Mutating a minibinder against bacterial uridine phosphorylase

The starting design was a helical minibinder of 73 residues, modelled with its first and third helices against a largely helical face of a bacterial uridine phosphorylase. All structures and binding changes here were computed, not measured.

Target sequence: MEHHILCKKNDIGKVVLLPGDPGRCKFIMDLMDESHLVSSNREFTTYTGKKDGVTVSCTSTGIGCPSASIAAEELINIGAKYLIRVGTCGSLQKDIGIGELIIVSGAVRGDGTSKEYVPIEYPAVASFEVVKALVEAAEAFNIKFHLGIVRTHDAFYIESPFAHGNYKERIKVWTDSNVLAVENESAAIFIVSSLRKVKAGALLVPAGNLITGIEASKEDVHTSIVNMIRVALKASKFLIKGR

Starting design: MTPVARFSRAFKAYRAAHGPGNDLAYQLAFLREYIRRYPRAHANLVVSTMLFHFGESPRAERAIRRELRRLQR

This is the structural model for those sequences.
């Protein structure tokens, strides 16, 4: 039994969806044909469910790379083959609208956790197989998406008056470098997965746009999350059963 | 109860009462019952959740959106 997630072999499917929020695990599992709670401990809540004959698990990571790396390591120990982050983000490009998805190809390693695993020169990348499955799923559903690089960071409140440097200058580097969004977990999930030889990806919905200042309504976020899960589950079917 | 949980509960109850189904007539019948009970349901969320439970169909989506506009007038 794993120390934090409190799960063991045969408790999970081959594909595990990784939201930050335990409540999103329940949101996802309320959509399934059937599901059951495996365990809930600290920020780590694990469900296993089935939709149209496809078994998928969901484990919440909490916020931040320290807890996300714990979840990734322990899920891999008990047999996870695909780890797919399903999260929210703040978009950094004006043309990324509410209700549109971000499929992550790689993550700028702005976190401290991944640096303890491997030197900064090692890229945090999603697995091609997972990216391909996510893209094909989004295209099959005619759901608009953006494919590209995000930045993983630790400090959510980069605009704090006590934060190092100038907030707008700090985000301008990433906006000008065509980074699509900021979020808190992808880099660690990708690095752990790469080092452990398992497959990873990430699918994100914008909760707001840091450039335009537009914030999604609660209902728009819920709609975006349903669409994200439709794409994630279709991709999971491709990964489990083939095309 | 979240709107997604509300929808999923209603869908499961409908399937229990009427048996399984997936054709457009079945989908629209469920939609009418759901909106009768929840007339202020958020339209885009209802559409996305319908497509989740019944599967993808552009023809079905157009019909669902048309019927939903009629029901919520």

On binder helix 1, Val4 lay against target Phe27, Asp30 and Leu31, while Ala5 and Ser8 met target Asp30. On helix 3, Leu45 and Ser48 followed the target helix from His222 to Asn227, and Phe52 sat among target Leu31, Lys51, Arg230 and Leu233. In the next loop, binder Glu56 formed a salt bridge with target Arg230. Each variant was made from the best design so far, called the baseline, and every mutation was in the binder.

Mutating arginine 15 to glutamate probably left the binder holding the target less tightly, as modelled. Neither side chain made a lasting target contact from this helix 1 position, so the contacts did not explain the loss.

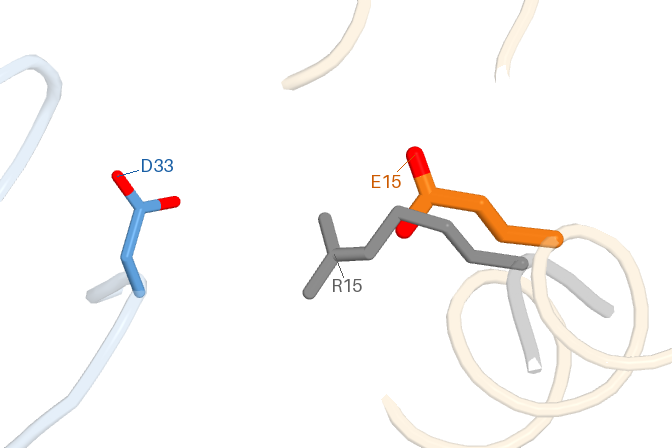
Arginine 15 (gray, the old side chain) to glutamate (orange, the new one), with target Asp33 in blue. Dashes in these pictures mark polar contacts in a single prediction; a bond that most other predictions lack is treated as absent in the text.

Serine 8 to histidine, set against the baseline, gave the baseline the predicted advantage. His8 kept the serine's hydrogen bond to the backbone of target Asp30 and also leaned on that residue. The added contact brought no benefit, perhaps because a rigid ring fitted awkwardly there.

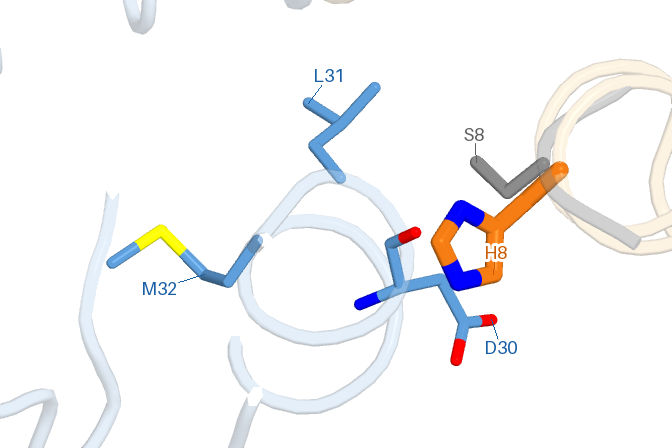
Serine 8 to histidine, beside target Asp30, Leu31 and Met32.

With lysine 12 to asparagine, phenylalanine 52 to methionine and glutamate 56 to methionine, predicted binding weakened sharply. The binder could no longer be placed reliably. Lys12 had only grazed the target, so losing the Phe52 ring or the Glu56 salt bridge seemed the likelier cause, though no mutation was isolated.

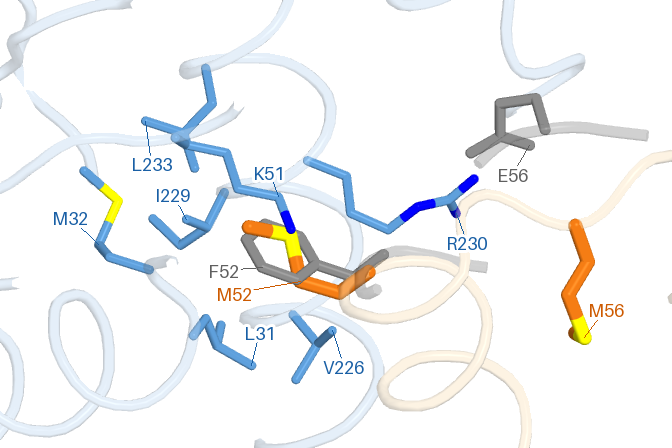
Phenylalanine 52 and glutamate 56 to methionine, with target Leu31, Lys51, Arg230 and Leu233.

For binding to the target, proline 3 to isoleucine was predicted to be beneficial. Pro3, at the start of helix 1, had no stable contact, whereas Ile3 reached target His222, and binder Thr2 settled against target Phe27. The larger hydrophobic side chain may have helped seat this end of the helix. This variant became the baseline.

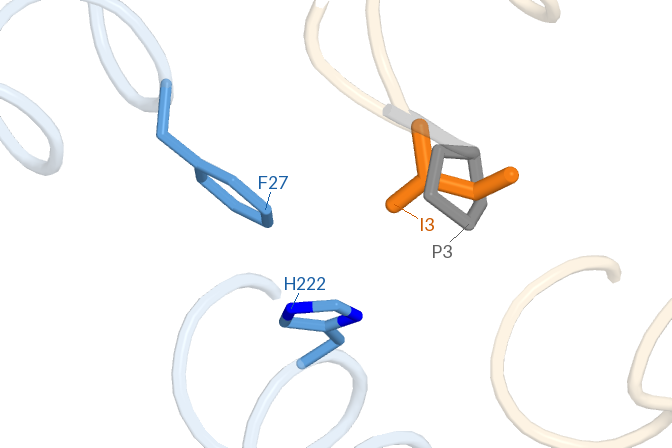
Proline 3 to isoleucine, with target Phe27 and His222.

Changing serine 8 to lysine probably tightened binding, according to the prediction. Ser8 had hydrogen bonded to the backbone of target Asp30, and Lys8 bonded to that of Met32 as well. A long, flexible chain ending in an amine plausibly suited these backbone carbonyls. Binder Val4 gained packing against target Asp30, while Ile3 eased away from target His222. Lys8 was carried forward.

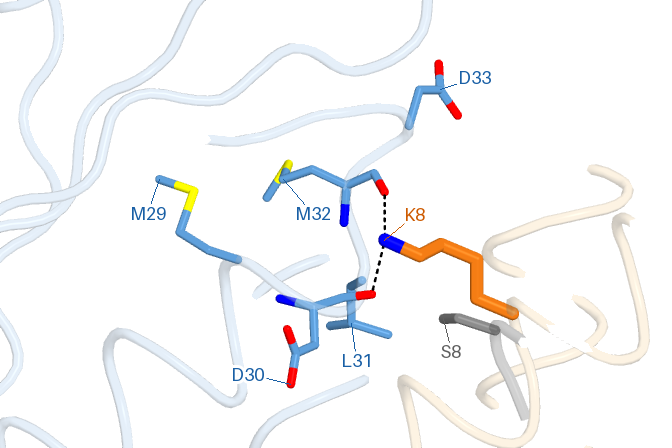
Serine 8 to lysine, along target Met29 through Asp33.

Comparing glutamate 56 to phenylalanine with the baseline gave a large computed advantage to the baseline. Glu56 had touched target Phe141 and paired with target Arg230, and the variant had no dependable placement. In this background, the ring apparently could not make up for the salt bridge.

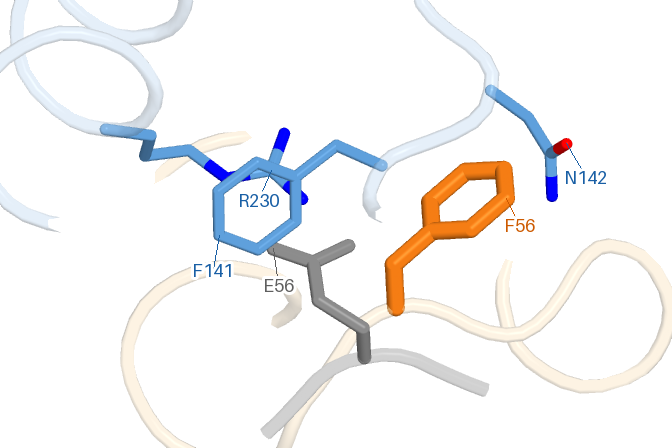
Glutamate 56 to phenylalanine, near target Phe141, Asn142 and Arg230.

With isoleucine 3 to threonine, phenylalanine 52 to leucine and histidine 53 to lysine, modelled binding fell steeply. Thr3 made no lasting contact. Leu52 still rested on target Leu31 and Arg230 but lost the ring's packing against Lys51 and Leu233. Binder residues 52 and 53 gained backbone hydrogen bonds to target Lys51, and target Asp30 formed a salt bridge with binder Lys8 while losing binder Thr2, Val4 and Ala5. The new polar contacts seemingly did not replace the lost packing.

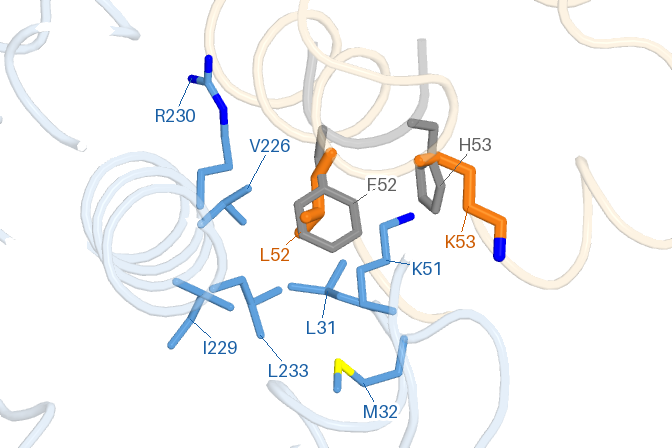
Phenylalanine 52 to leucine and histidine 53 to lysine, with target Leu31, Lys51, Arg230 and Leu233.

For predicted binding, asparagine 44 to glutamine was strongly detrimental. On helix 3, Asn44 had only brushed target Thr223, and the longer Gln44 pressed against it. Binder Lys8 also gained packing with target Asp30. These contacts did not account for the loss.

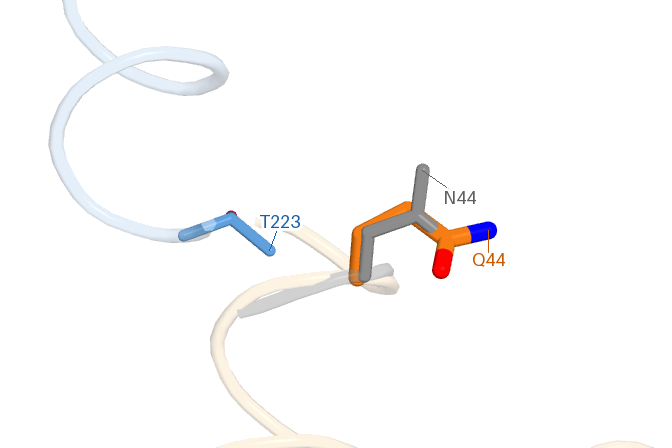
Asparagine 44 to glutamine, next to target Thr223.

Mutating leucine 45 to valine probably left the modelled binding far looser. Leu45 had lain against target His222, with its backbone hydrogen bonded to target Thr223, and the variant's position was uncertain. Valine is shorter, branches at its beta carbon and favors helices less, any of which could have mattered.

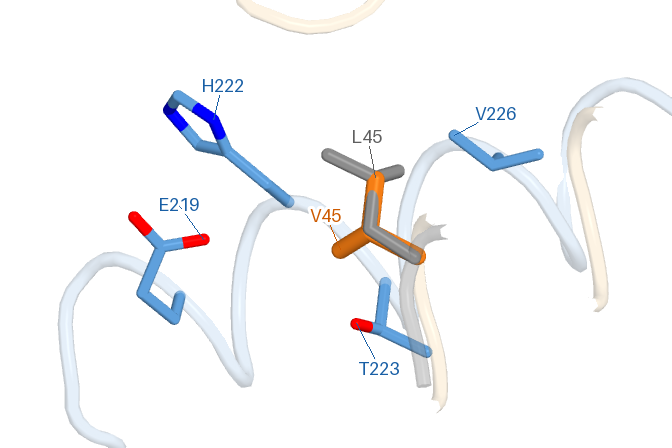
Leucine 45 to valine, with target Glu219, His222, Thr223 and Val226.

Leucine 45 to phenylalanine, serine 48 to alanine and glutamate 56 to phenylalanine, weighed together against the baseline, gave the variant the predicted advantage. Phe45 kept the leucine's contacts and extended to target Val226. Ala48 stayed on Val226 but gave up the hydrogen bond to target Asn227. Phe56 traded the salt bridge for packing across target Ala140, Phe141 and Asn142, and binder Ile3 returned to target His222. Since Phe56 had fared badly alone, its effect appeared to depend on the helix 3 changes. All three mutations entered the baseline.

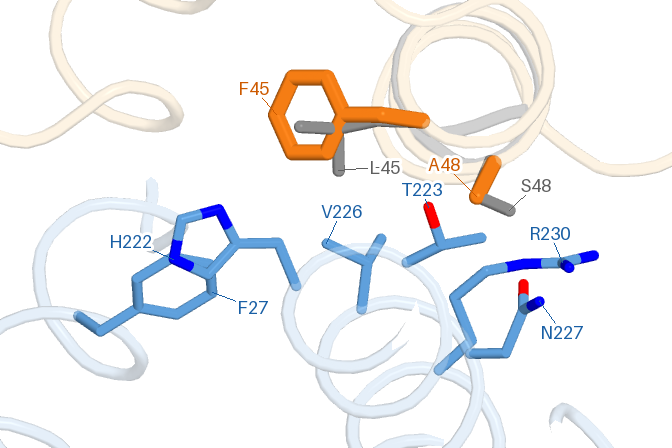
Leucine 45 to phenylalanine and serine 48 to alanine, with target His222, Thr223, Val226 and Asn227.

With threonine 49 to leucine, computed binding weakened. Thr49 on helix 3 had skimmed target Val226, and Leu49 made fuller contact with it. Nothing in the contacts showed why this hydrophobic pairing was unfavorable.

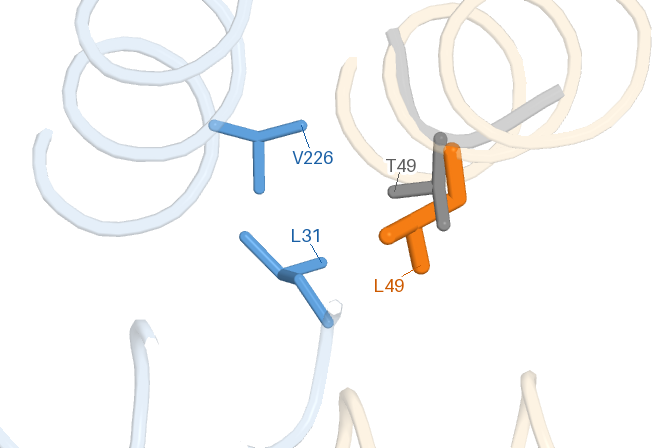
Threonine 49 to leucine, with target Leu31 and Val226.

For binding to the target, reverting alanine 48 to serine was predicted to be detrimental. Ser48 kept the contact with target Val226 and restored the hydrogen bond to target Asn227, while binder Ile3 picked up target Phe27. This isolated alanine as the preferred residue in this background. Its helix propensity, or the cost of stripping water from a hydroxyl, may have outweighed the bond.

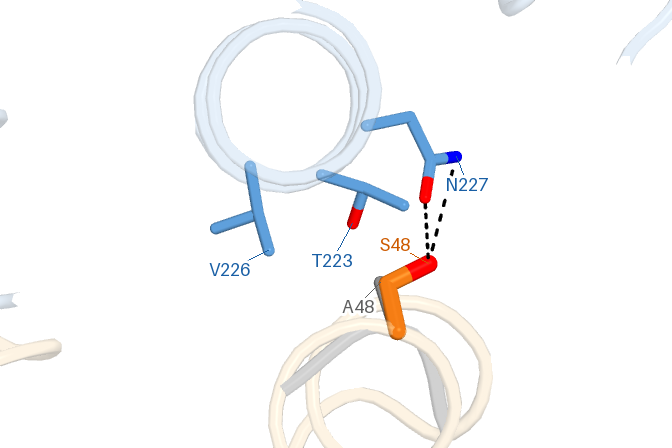
Alanine 48 to serine, facing target Thr223, Val226 and Asn227.

Changing alanine 48 to leucine probably made binding much less tight, as computed. Ala48 had sat against target Val226, and the variant found no reliable binding position. There was likely too little room between the helices for a bulky side chain.

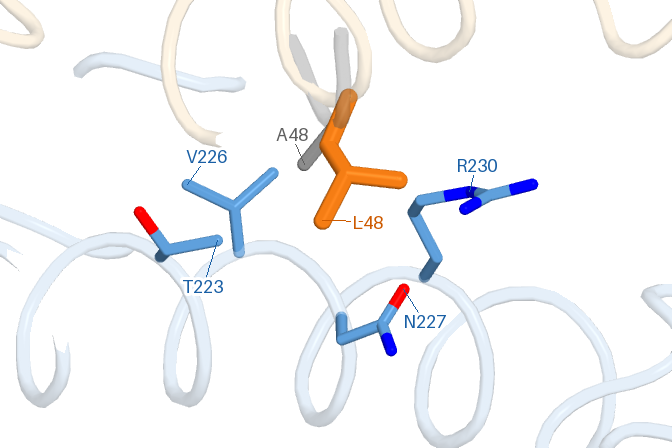
Alanine 48 to leucine, with target Thr223, Val226, Asn227 and Arg230.

Phenylalanine 45 to threonine, compared with the baseline, left the baseline far ahead in predicted binding. The ring had spanned target His222 and Val226, and without it no trustworthy complex emerged. As with valine, a short, beta-branched residue seemed unable to fill this site.

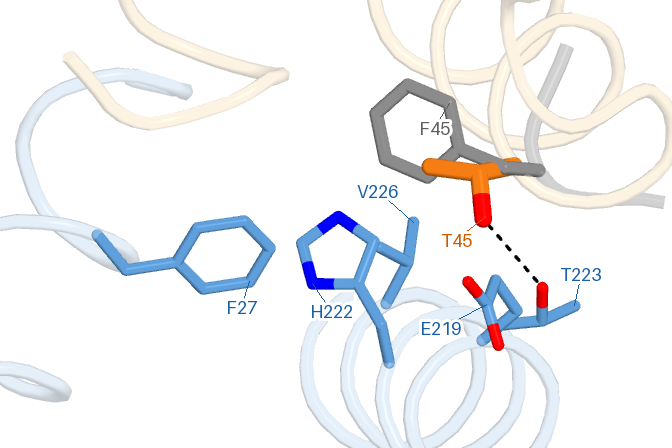
Phenylalanine 45 to threonine, with target Phe27, His222, Thr223 and Val226.

With histidine 42 to asparagine, phenylalanine 45 to leucine and phenylalanine 56 to aspartate, binding was expected to weaken. Asn42, in the loop before helix 3, kept the histidine's contact with target Glu219. Leu45 lost target Val226, which binder Thr49 now touched, and Ile3 left target His222. Asp56 formed a salt bridge with target Arg230 and kept Phe141 but lost Ala140 and Asn142. Reduced aromatic packing was a plausible cause, though the mutations could not be separated.

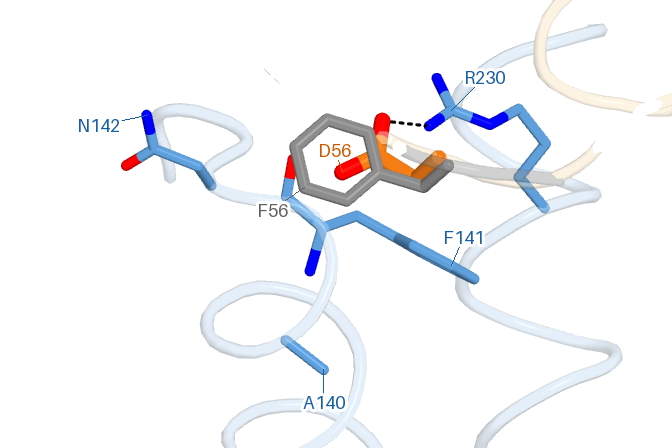
Phenylalanine 56 to aspartate, with target Ala140, Phe141, Asn142 and Arg230.

For modelled binding, combining isoleucine 3 to proline, histidine 42 to aspartate and phenylalanine 56 to aspartate was detrimental. Pro3 still met target His222, and Asp42 still met target Glu219, though this put like charges together. Asp56 again exchanged broader packing for the salt bridge to target Arg230. Both variants with Asp56 lost ground, which suggested, without proving, that phenylalanine suited this background better.

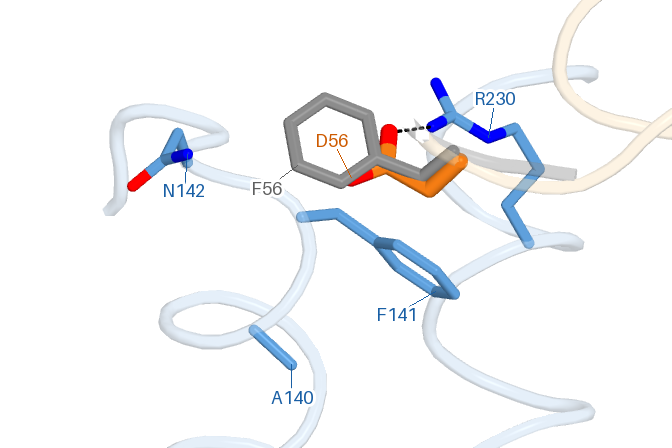
Phenylalanine 56 to aspartate, beside target Ala140 through Asn142 and Arg230.

Mutating threonine 2 to tyrosine, lysine 12 to arginine and phenylalanine 52 to tyrosine probably loosened binding greatly, by the prediction. Thr2 had touched target Phe27 and hydrogen bonded to target Asp30, and Lys12 had bonded to the backbone of target Asp33. The variant could not be positioned with confidence. A hydroxyl at position 52 may have been unwelcome near target Leu31 and Leu233, but either other mutation could have been responsible.

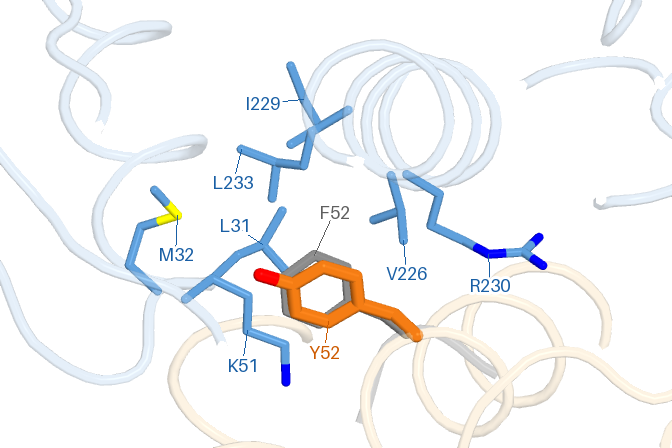
Phenylalanine 52 to tyrosine, with the variant laid onto the baseline's pose, among target Leu31, Lys51, Arg230 and Leu233.

The best design overall carried proline 3 to isoleucine, serine 8 to lysine, leucine 45 to phenylalanine, serine 48 to alanine and glutamate 56 to phenylalanine. It was predicted to bind far better than the start, with a confidently modelled interface.

Final design: MTIVARFKRAFKAYRAAHGPGNDLAYQLAFLREYIRRYPRAHANFVVATMLFHFGFSPRAERAIRRELRRLQR

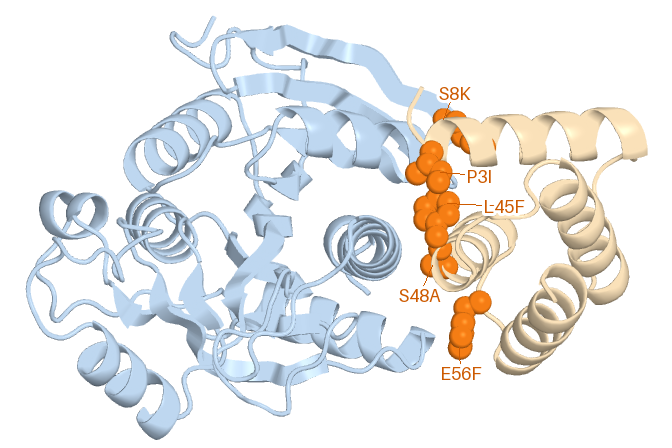
The final complex, with the target pale blue, the binder pale orange and the side chains that differ from the start as orange spheres.

The predictions favored a binder that laid hydrophobic side chains along the target helix from His222 to Leu233. Binder position 45 did best with a large residue, with phenylalanine covering target His222 and Val226, and position 48 with a small alanine. Binder Leu51 rested on target Arg230, and Phe52 bridged target Leu31, Lys51, Arg230 and Leu233. Every replacement of Phe52 fared badly, though always alongside other mutations. At binder position 56, phenylalanine against target Ala140 through Asn142 was favored only in the company of Phe45 and Ala48, and without them glutamate was much preferred.

At the binder's amino end, the predictions favored hydrophobic Ile3 and Val4 near target His222 and Phe27, with Thr2, Lys8 and Lys12 offering hydrogen bonds to target Asp30, Met32 and Asp33. They argued against short, beta-branched residues at binder position 45, bulk or a hydroxyl at 48, and glutamate at 15. Extra contact alone was a poor guide, since binder His8, Gln44 and Leu49 each touched the target more and each lowered predicted binding.